# Talking through a binder for a winged helix-turn-helix regulator

The target is a winged helix-turn-helix transcriptional regulator from Bacillaceae.

Target sequence: MAHPYENMNKYWTDIYYHLHYEHKEKLTHQTIRILQHIEKTSQTGINELAEKMDVSQNTASEHVKRLMTKKYVRKQRDVVDERKVILTLTELGQEVLYRNTSLDEEKLQAIMEKLEERDQKKILEGLQLLSEAVQHVRPN

Starting binder sequence: HLSRDALKDIAFLLEEATLAIRFIYPGKPYEPITDEEVRERMREAEKLLDRYNAPEELKRRVMEALRRRDSEELRRIYEEVRRLIRQ

Backbone model:
């Protein structure tokens, strides 16, 4: 028999398997992590990205150039130190990242609307509790 | 004799290729890696390995593993490279 938390993994996997977006632009796992880092870190430079990726600065720069060619990332100069270049996601980069990491909200809404309102609330509250509880865990 | 930067860059490429072949995304059944994507990864690998003047044996192993979509061999090479980084 499954441990109670093992059942949660099954539920999560089932939910994601059925409700994820259909990907038109498939991102690699490492590209997703890079875009997430840029999104969540307010001051991402090339050096910091190279350290995060554990690669040479030349390779980090080439990766950024590719993401800029795809229009997912842009460079701008730091307002405080104009010698420093910082990376930000474009609107297209944010959209592609979101579609590659999120449930399809139209599919989710269609399923949730078939449930009674009290069950919708239970699901939302349960997920919110877990989401808040994990905020102290360092992401990989 | 490859530099630490060369080893890091090669390891990154190998890990990315391994993940792409194995479809390691949570809960998603993906289509297999396409022939075009394999060719693109082979071009990038050859460019990187040539830039660093990697030993011909390493280059041959990496290129053959990519051509055959051999994720287990790519992972083995990755682990060998990571051990060298830690020296």
């Amino acid at each position: 028999m499954a441990h109670p938390y093992e059942n949660m993994n099954k539920y999560w996997t089932d939910i994601y398997y059925h409700l994820h977006y259909e990907h038109k632009e498939k991102l690699t796992h490492q590209t997703i992590r890079i875009l997430q880092h840029i999104e969540k870190t307010s001051q991402t430079g090339i050096n910091e990205l190279a350290e995060k990726m554990d690669v040479s600065q030349n390779t980090a720069s080439e990766h950024v150039k590719r993401l800029m060619t795809k229009k997912y990332v842009r460079k701008q100069r730091d307002v405080v130190d104009e010698r420093k270049v910082i990376l930000t996601l474009t609107e297209l980069g944010q959209e592609v990242l979101y579609r590659n990491t999120s449930l399809d909200e139209e599919k989710l809404q269609a399923i949730m609307e078939k449930l009674e309102e009290r069950d919708q609330k239970k699901i939302l509250e349960g997920l919110q509790l877990l989401s808040e509880a994990v905020q102290h865990v360092r992401p990989n | 004799h490859l530099s630490r930067d060369a080893l890091k860059d090669i390891a990154f490429l190998l890990e990315e290729a391994t993940l792409a072949i194995r479809f390691i995304y949570p809960g998603k059944p993906y289509e297999p890696i396409t022939d075009e994507e394999v060719r693109e990864r082979m071009r990038e690998a050859e460019k990187l390995l040539d830039r660093y003047n990697a030993p011909e044996e390493l280059k041959r192993r990496v290129m053959e593993a990519l051509r055959r979509r051999d994720s287990e061999e790519l992972r083995r090479i990755y682990e060998e490279v990571r051990r060298l980084i830690r020296q």

Every structure and every effect on binding described here is a reasonable guess from a structure prediction model; nothing has been measured.

## Helix 1, the loop and helix 2

We begin with D9->K, on helix 1 of the binder. Following this substitution, the complex with the target is predicted to be far less stable. In the starting design, D9 reaches the target's S56 and T59, with side-chain hydrogen bonds to both residues and to the backbone of S56. With K9, the model no longer settles on a placement it trusts, so there are no new contacts to read. A likely reason is that lysine swaps a negative charge for a positive one and cannot accept hydrogen bonds as the acid does. The starting design stays the running best.

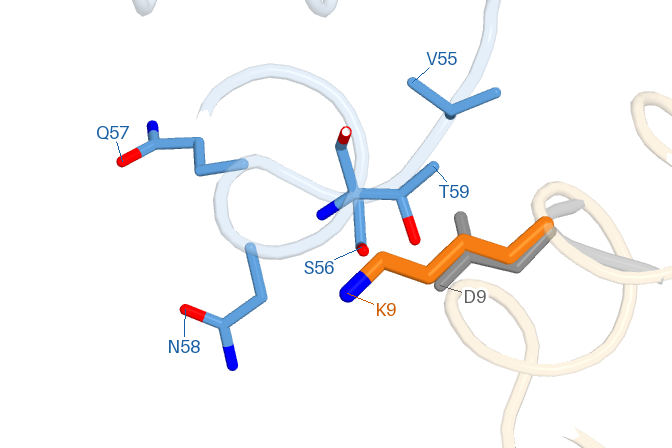
D9->K in close-up, with the old side chain in gray, the new one in orange and the target's V55, S56, Q57, N58 and T59 in blue. Only one of the repeated predictions is pictured each time, with dashes for its possible hydrogen bonds; the text goes by what most predictions agree on, which may be fewer bonds.

Now Y30->G, in the binder's loop between helices 1 and 2. This variant looks, by prediction, like a better binder than the running best. Yet Y30 has no steady contact with the target, and neither does G30. What shifts is elsewhere: the side chain of E16, on helix 1, now hydrogen-bonds to the backbone of the target's H29 and Q30. Perhaps removing a bulky side chain lets the loop and helix settle differently, but the contacts don't prove it. G30 is carried forward.

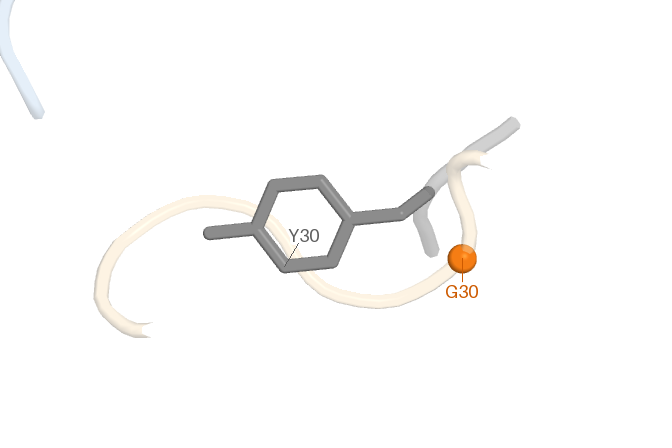
Y30->G in close-up, the old binder laid onto the new pose, with no target residue close enough to be drawn.

Back on helix 1, take F12->Y. For the binder in complex with the target, this is predicted to be an affinity-neutral change. F12 sits against the target's Q30, M53, V55 and H63, and Y12 touches the same four. Its backbone also picks up a hydrogen bond to Q30. Against that, E16 trades its hydrogen bonds to the backbone of H29 and Q30 for one to T28, and the binder's E37 loses a salt bridge with the target's K26. The natural inference is that the aromatic ring does the work here, and tyrosine keeps it. The running best keeps F12.

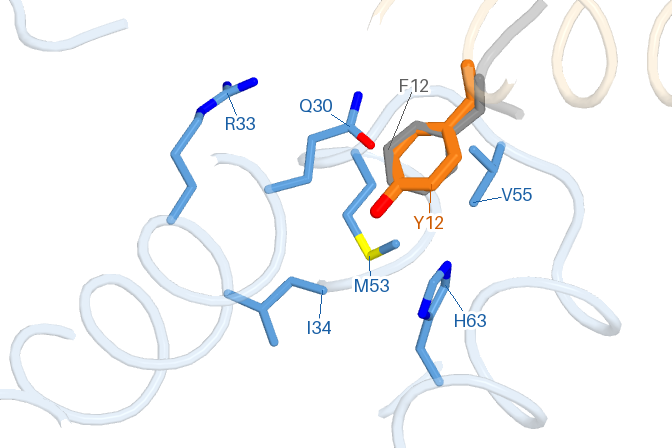
F12->Y in close-up, with the target's Q30, R33, I34, M53, V55 and H63.

On helix 2 of the binder we have L48->V. The variant comes out at predicted affinity parity with the running best. Neither leucine nor valine holds a steady contact with the target. E16 exchanges its hydrogen bond to the backbone of H29 for one to T28, and little else moves. Since both side chains are greasy and similar in size, a small effect is what we would expect away from the interface. L48 stays.

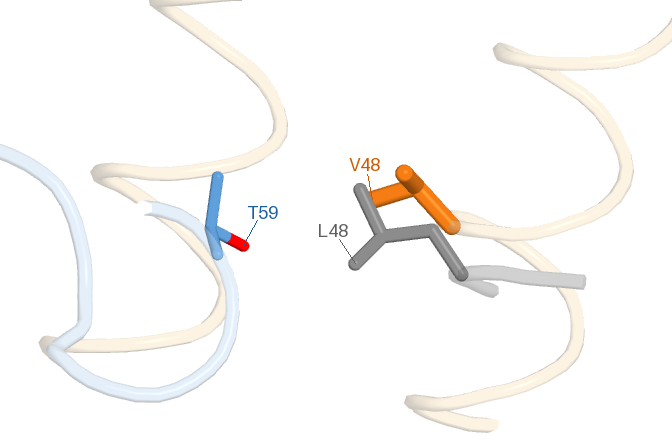
L48->V in close-up, with the target's T59.

## The loop and the far end of helix 1

Return to the loop for G27->A. Following this substitution, the complex with the target is predicted to be less stable. The backbone of G27 hydrogen-bonds to the target's H20. In the variant that bond is gone, and the new methyl group rests against Y16 instead. So one extra carbon gains a little surface contact while a polar contact disappears. Most likely there is simply little room for a side chain at this spot. The running best keeps G27.

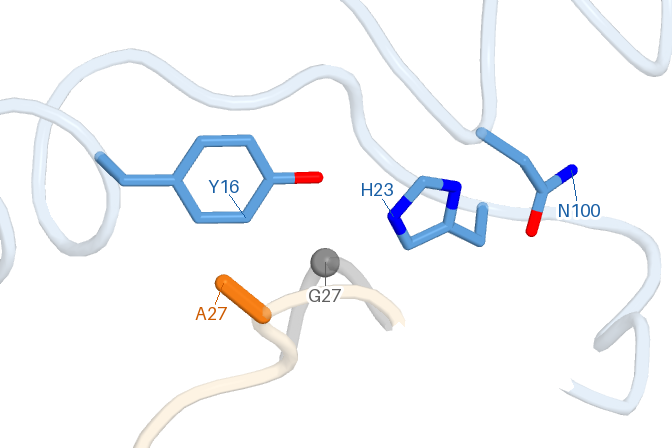
G27->A in close-up, with the target's Y16, H23 and N100.

A few residues along the same loop comes E31->S. The variant looks, in the model, like neither a better nor a worse binder than the running best. E31 makes no steady contact with the target, and S31 only grazes K26. Once more E16 swaps a hydrogen bond to the backbone of H29 for one to T28. You might expect a glutamate near a lysine to matter, but here the acid isn't holding on to K26, so there is probably little charge pairing to lose. E31 stays.

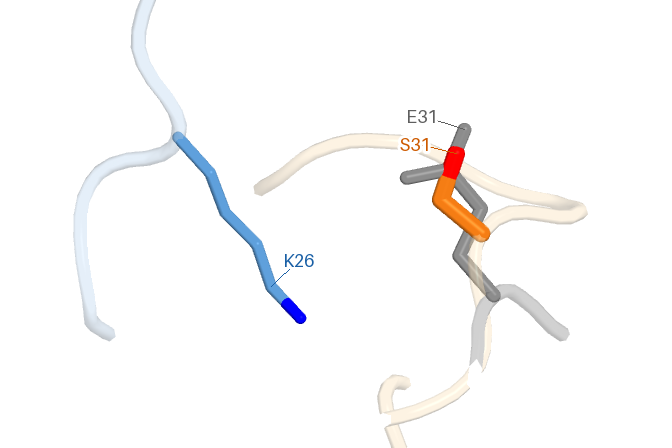
E31->S in close-up, with the target's K26.

Next, A20->S, near the end of helix 1. For the binder in complex with the target, this is a predicted affinity-enhancing change. A20 has no steady contact, and S20 makes only a slight one with the target's H29. Further up the helix, the backbone of F12 gains a hydrogen bond to Q30. Serine is small and polar, which may suit a spot beside a histidine, but the direct contact is too thin to explain the gain by itself. S20 joins the running best.

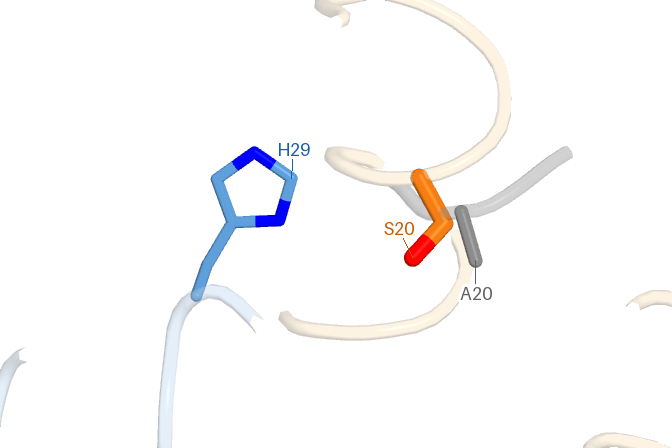
A20->S in close-up, with the target's H29.

E16 has been moving in the background; now it changes itself, with E16->D. The result is predicted affinity parity with the running best. E16 lies against the target's T28, H29 and Q30, and its side chain hydrogen-bonds to H29 and to the backbone of both H29 and Q30. D16 keeps the two backbone bonds but rests only against Q30. In the loop, G27's backbone gains a hydrogen bond to Y16, while Y25's backbone loses one to H29 and P26 loses touch with I32. The shorter acid still carries the negative charge, which plausibly preserves the essentials. E16 remains.

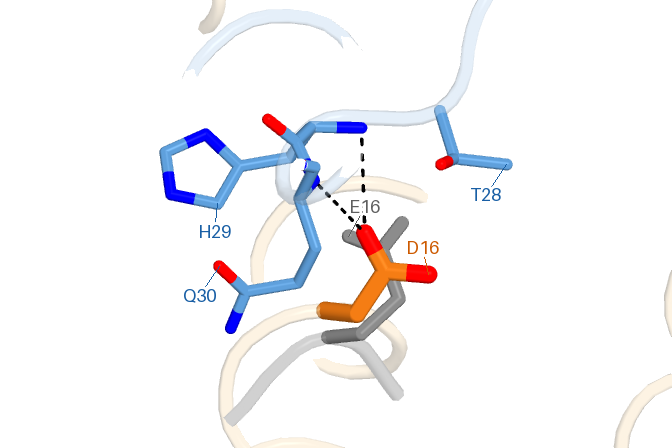
E16->D in close-up, with the target's T28, H29 and Q30.

Just beyond helix 1, in the loop, is I24->G. Following this substitution, the complex with the target is predicted to be more stable. I24 has only a marginal contact with the target's H29. G24 has no side chain to offer, yet its backbone hydrogen-bonds to H29. The neighbors shift too: Y25 gives up its own backbone bond to H29 but now lies against K26 and T28, and P26's backbone bonds to Y16. A reasonable inference is that losing the bulky isoleucine lets the loop come in closer. G24 is carried forward.

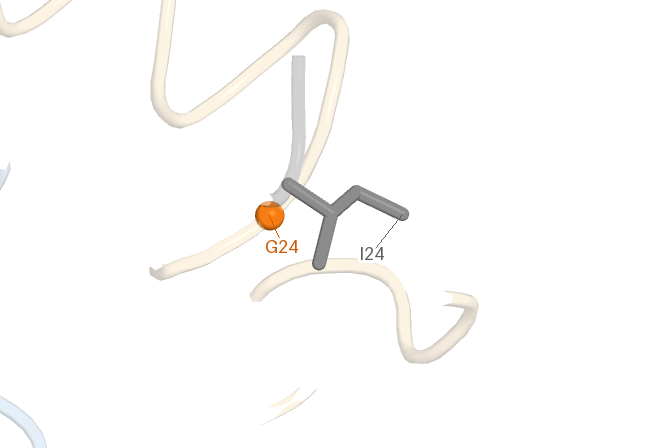
I24->G in close-up, with no target residue close enough to be drawn.

## Helix 4, helix 1 and the loop

Over on helix 4 of the binder, we look at I85->L. By prediction, this variant looks like neither a better nor a worse binder than the running best. There is no steady target contact before or after. The one change is that K8, on helix 1, now also touches the target's V55. Isoleucine and leucine are equally greasy and the same size, so a quiet result makes sense. I85 stays.

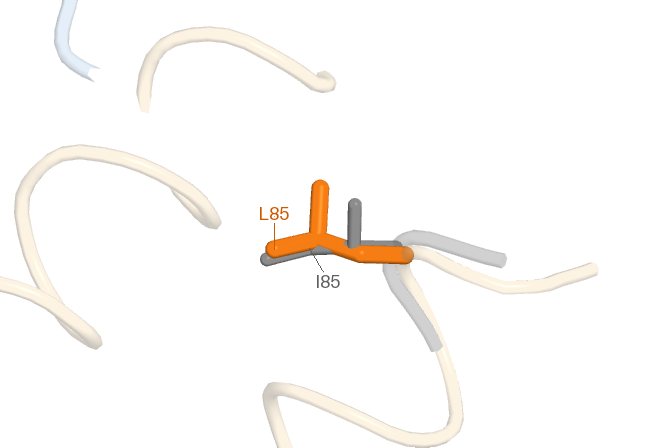
I85->L in close-up, with no target residue close enough to be drawn.

Position 16 again, this time E16->Y. For the binder in complex with the target, this is predicted to be a strongly affinity-reducing change. Y16 of the binder still lies against the target's H29 and Q30, and it finds a new hydrogen bond to R33. But the bonds to H29 and to the backbone of H29 and Q30 are gone. So are three others nearby: F12's backbone bond to Q30, E15's bond to Q30 and P26's backbone bond to the target's Y16. Surface contact alone doesn't seem to replace the acid, which aspartate did keep. E16 remains.

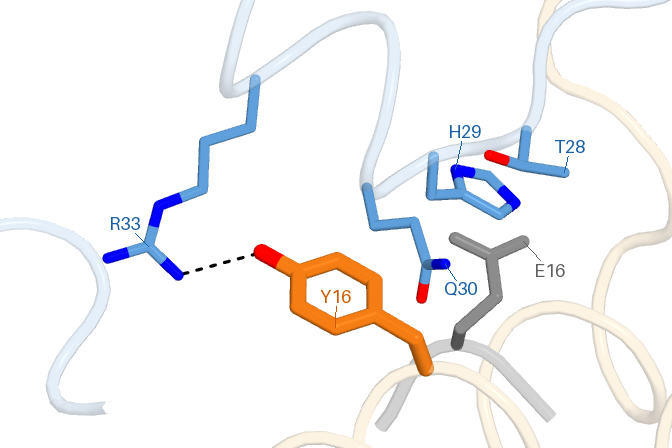
E16->Y in close-up, with the target's T28, H29, Q30 and R33.

In the loop, consider Y25->F. The model gives predicted affinity parity with the running best. Tyrosine and phenylalanine both lie against the target's K26 and T28. Around them, K28 of the binder now touches H23, and E31 forms a salt bridge with K26. Only a hydroxyl group has gone, and it was making no listed bond to the target, so the ring is probably what counts. Y25 stays.

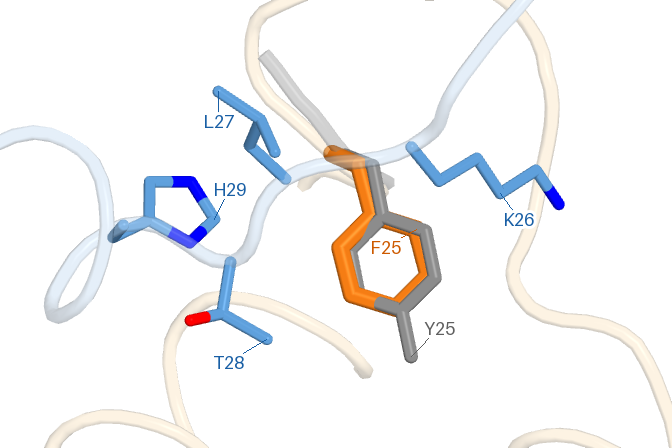
Y25->F in close-up, with the target's K26, L27, T28 and H29.

Two residues on, the substitution is G27->K. Following it, the complex with the target is predicted to be far less stable. In the running best, G27's backbone hydrogen-bonds to both H20 and H23 of the target. K27 loses both bonds, and its long side chain rests against H23 and N100. P26's backbone bond to Y16 goes as well, and P29 comes away from Y17 and H20. Alanine was already a step down here; lysine is much larger, and the likeliest reading is that it pushes the loop off its seat. G27 stays.

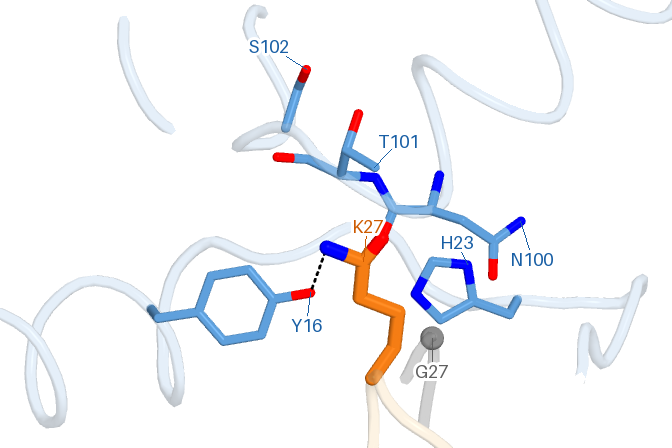
G27->K in close-up, with the target's Y16, H23, N100, T101 and S102.

## The loop at P26 and both ends of helix 1's contact face

Next door is P26->R. The variant looks, in prediction, like a worse binder than the running best. P26 rests against the target's T28, H29 and I32, and its backbone bonds to Y16. R26 keeps H29 and I32, bonds backbone to backbone with L27, and reaches the backbone of N100 with its side chain. It loses T28 and Y16, and P29 loses Y17. So new hydrogen bonds appear, and the prediction still falls; perhaps the long, charged side chain disturbs the loop's fit. P26 stays.

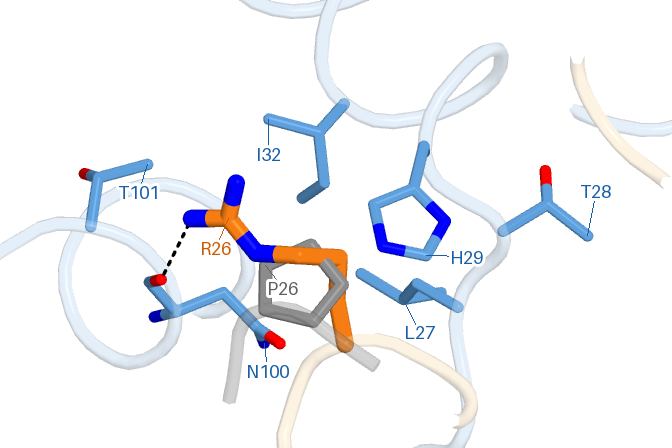
P26->R in close-up, with the target's L27, T28, H29, I32, N100 and T101.

Position 16 returns with E16->H. For the binder in complex with the target, this is predicted to be a strongly affinity-reducing change. H16 touches only Q30, and all of E16's hydrogen bonds vanish. Its neighbor E15 gives up a bond to Q30 for a salt bridge with R33, and P29 loses Y17. Histidine, like tyrosine, lacks the negative charge that glutamate and aspartate share, and that is the simplest account of all three results. E16 remains.

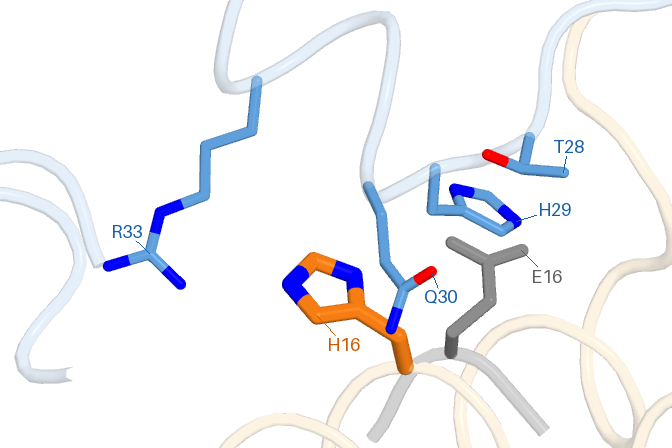
E16->H in close-up, with the target's T28, H29, Q30 and R33.

Near the start of helix 1 sits K8->E. The outcome is a large predicted affinity loss. K8 forms a salt bridge with the target's D54. E8 can't; it touches V55 and hydrogen-bonds to the backbone of S56 instead, while P26's backbone bond to Y16 disappears. Two negative charges near each other should repel, which probably outweighs the new bond. K8 stays.

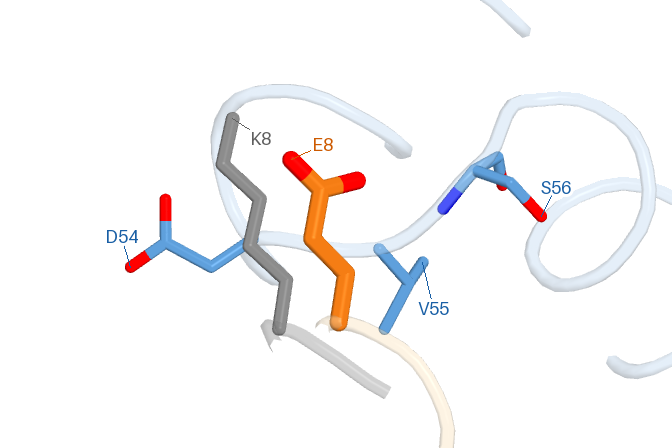
K8->E in close-up, with the target's D54, V55 and S56.

Finally for this loop, P26->M. Following this substitution, the complex with the target is predicted to be less stable. M26 keeps its contact with H29 and I32 and bonds backbone to backbone with L27, just as R26 does. It also loses the same two partners, T28 and Y16. Methionine is uncharged, so charge alone can't be the problem; a long, flexible side chain may simply suit this spot less well than compact proline. The running best keeps P26.

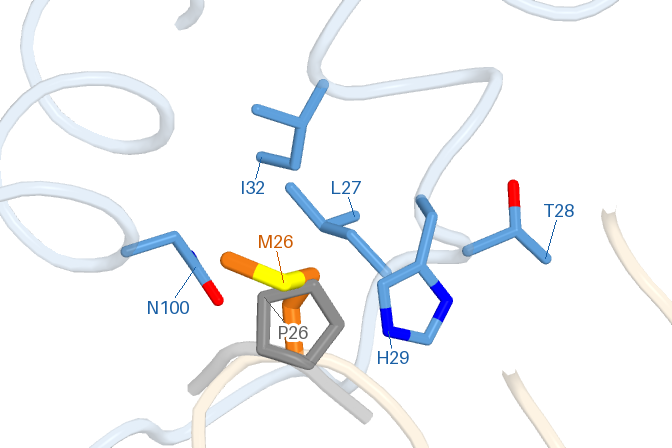
P26->M in close-up, with the target's L27, T28, H29, I32 and N100.

## The design that remains

The overall best combines Y30->G, A20->S and I24->G, and it is predicted to bind far better than the starting design.

Final binder sequence: HLSRDALKDIAFLLEEATLSIRFGYPGKPGEPITDEEVRERMREAEKLLDRYNAPEELKRRVMEALRRRDSEELRRIYEEVRRLIRQ

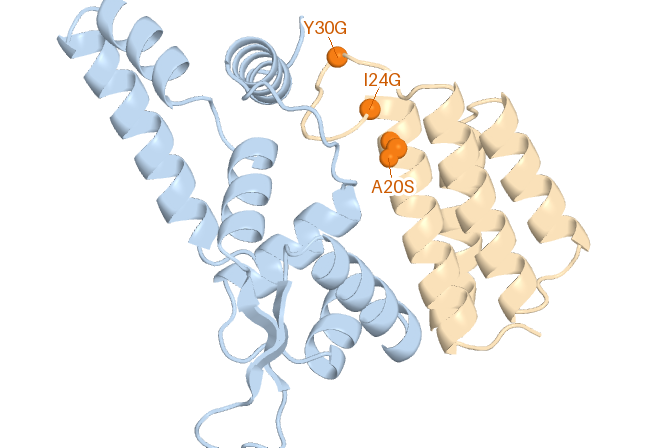
The whole final complex, with the target in pale blue, the binder in pale orange and the side chains that differ from the start as orange spheres.

## What this target wants from a binder

The predictions favor a helix that matches the target's charges. Facing D54, position 8 wants a positive side chain, and glutamate is strongly disfavored. At position 9, near S56 and T59, keep the aspartate; lysine is the only alternative tried. At position 16, beside T28, H29 and Q30, keep an acid: glutamate and aspartate come out level, while tyrosine and histidine fall far behind.

Between those charges, position 12 wants an aromatic ring against Q30, M53, V55 and H63, and phenylalanine and tyrosine serve equally well. Position 25 likewise accepts either ring against K26 and T28.

The loop wants to stay slim. Glycine is favored at 24 over isoleucine, and at 27 over alanine and, much more strongly, lysine. Proline is favored at 26 over arginine and methionine, even though both of those find new hydrogen bonds. Glycine at 30 and serine at 20 also help in the model, though their own contacts don't really say why.

Positions 31, 48 and 85 tolerate the single swaps tried there. Other contacts, such as R51 with E62 and R82 with D54, look sensible by charge, but no substitution tests them. What to avoid, then, is reversed charge on helix 1, loss of the acid at 16, and bulk in the loop at 24 and 27. And be wary of counting contacts: several variants gain new ones and are still predicted to bind less well.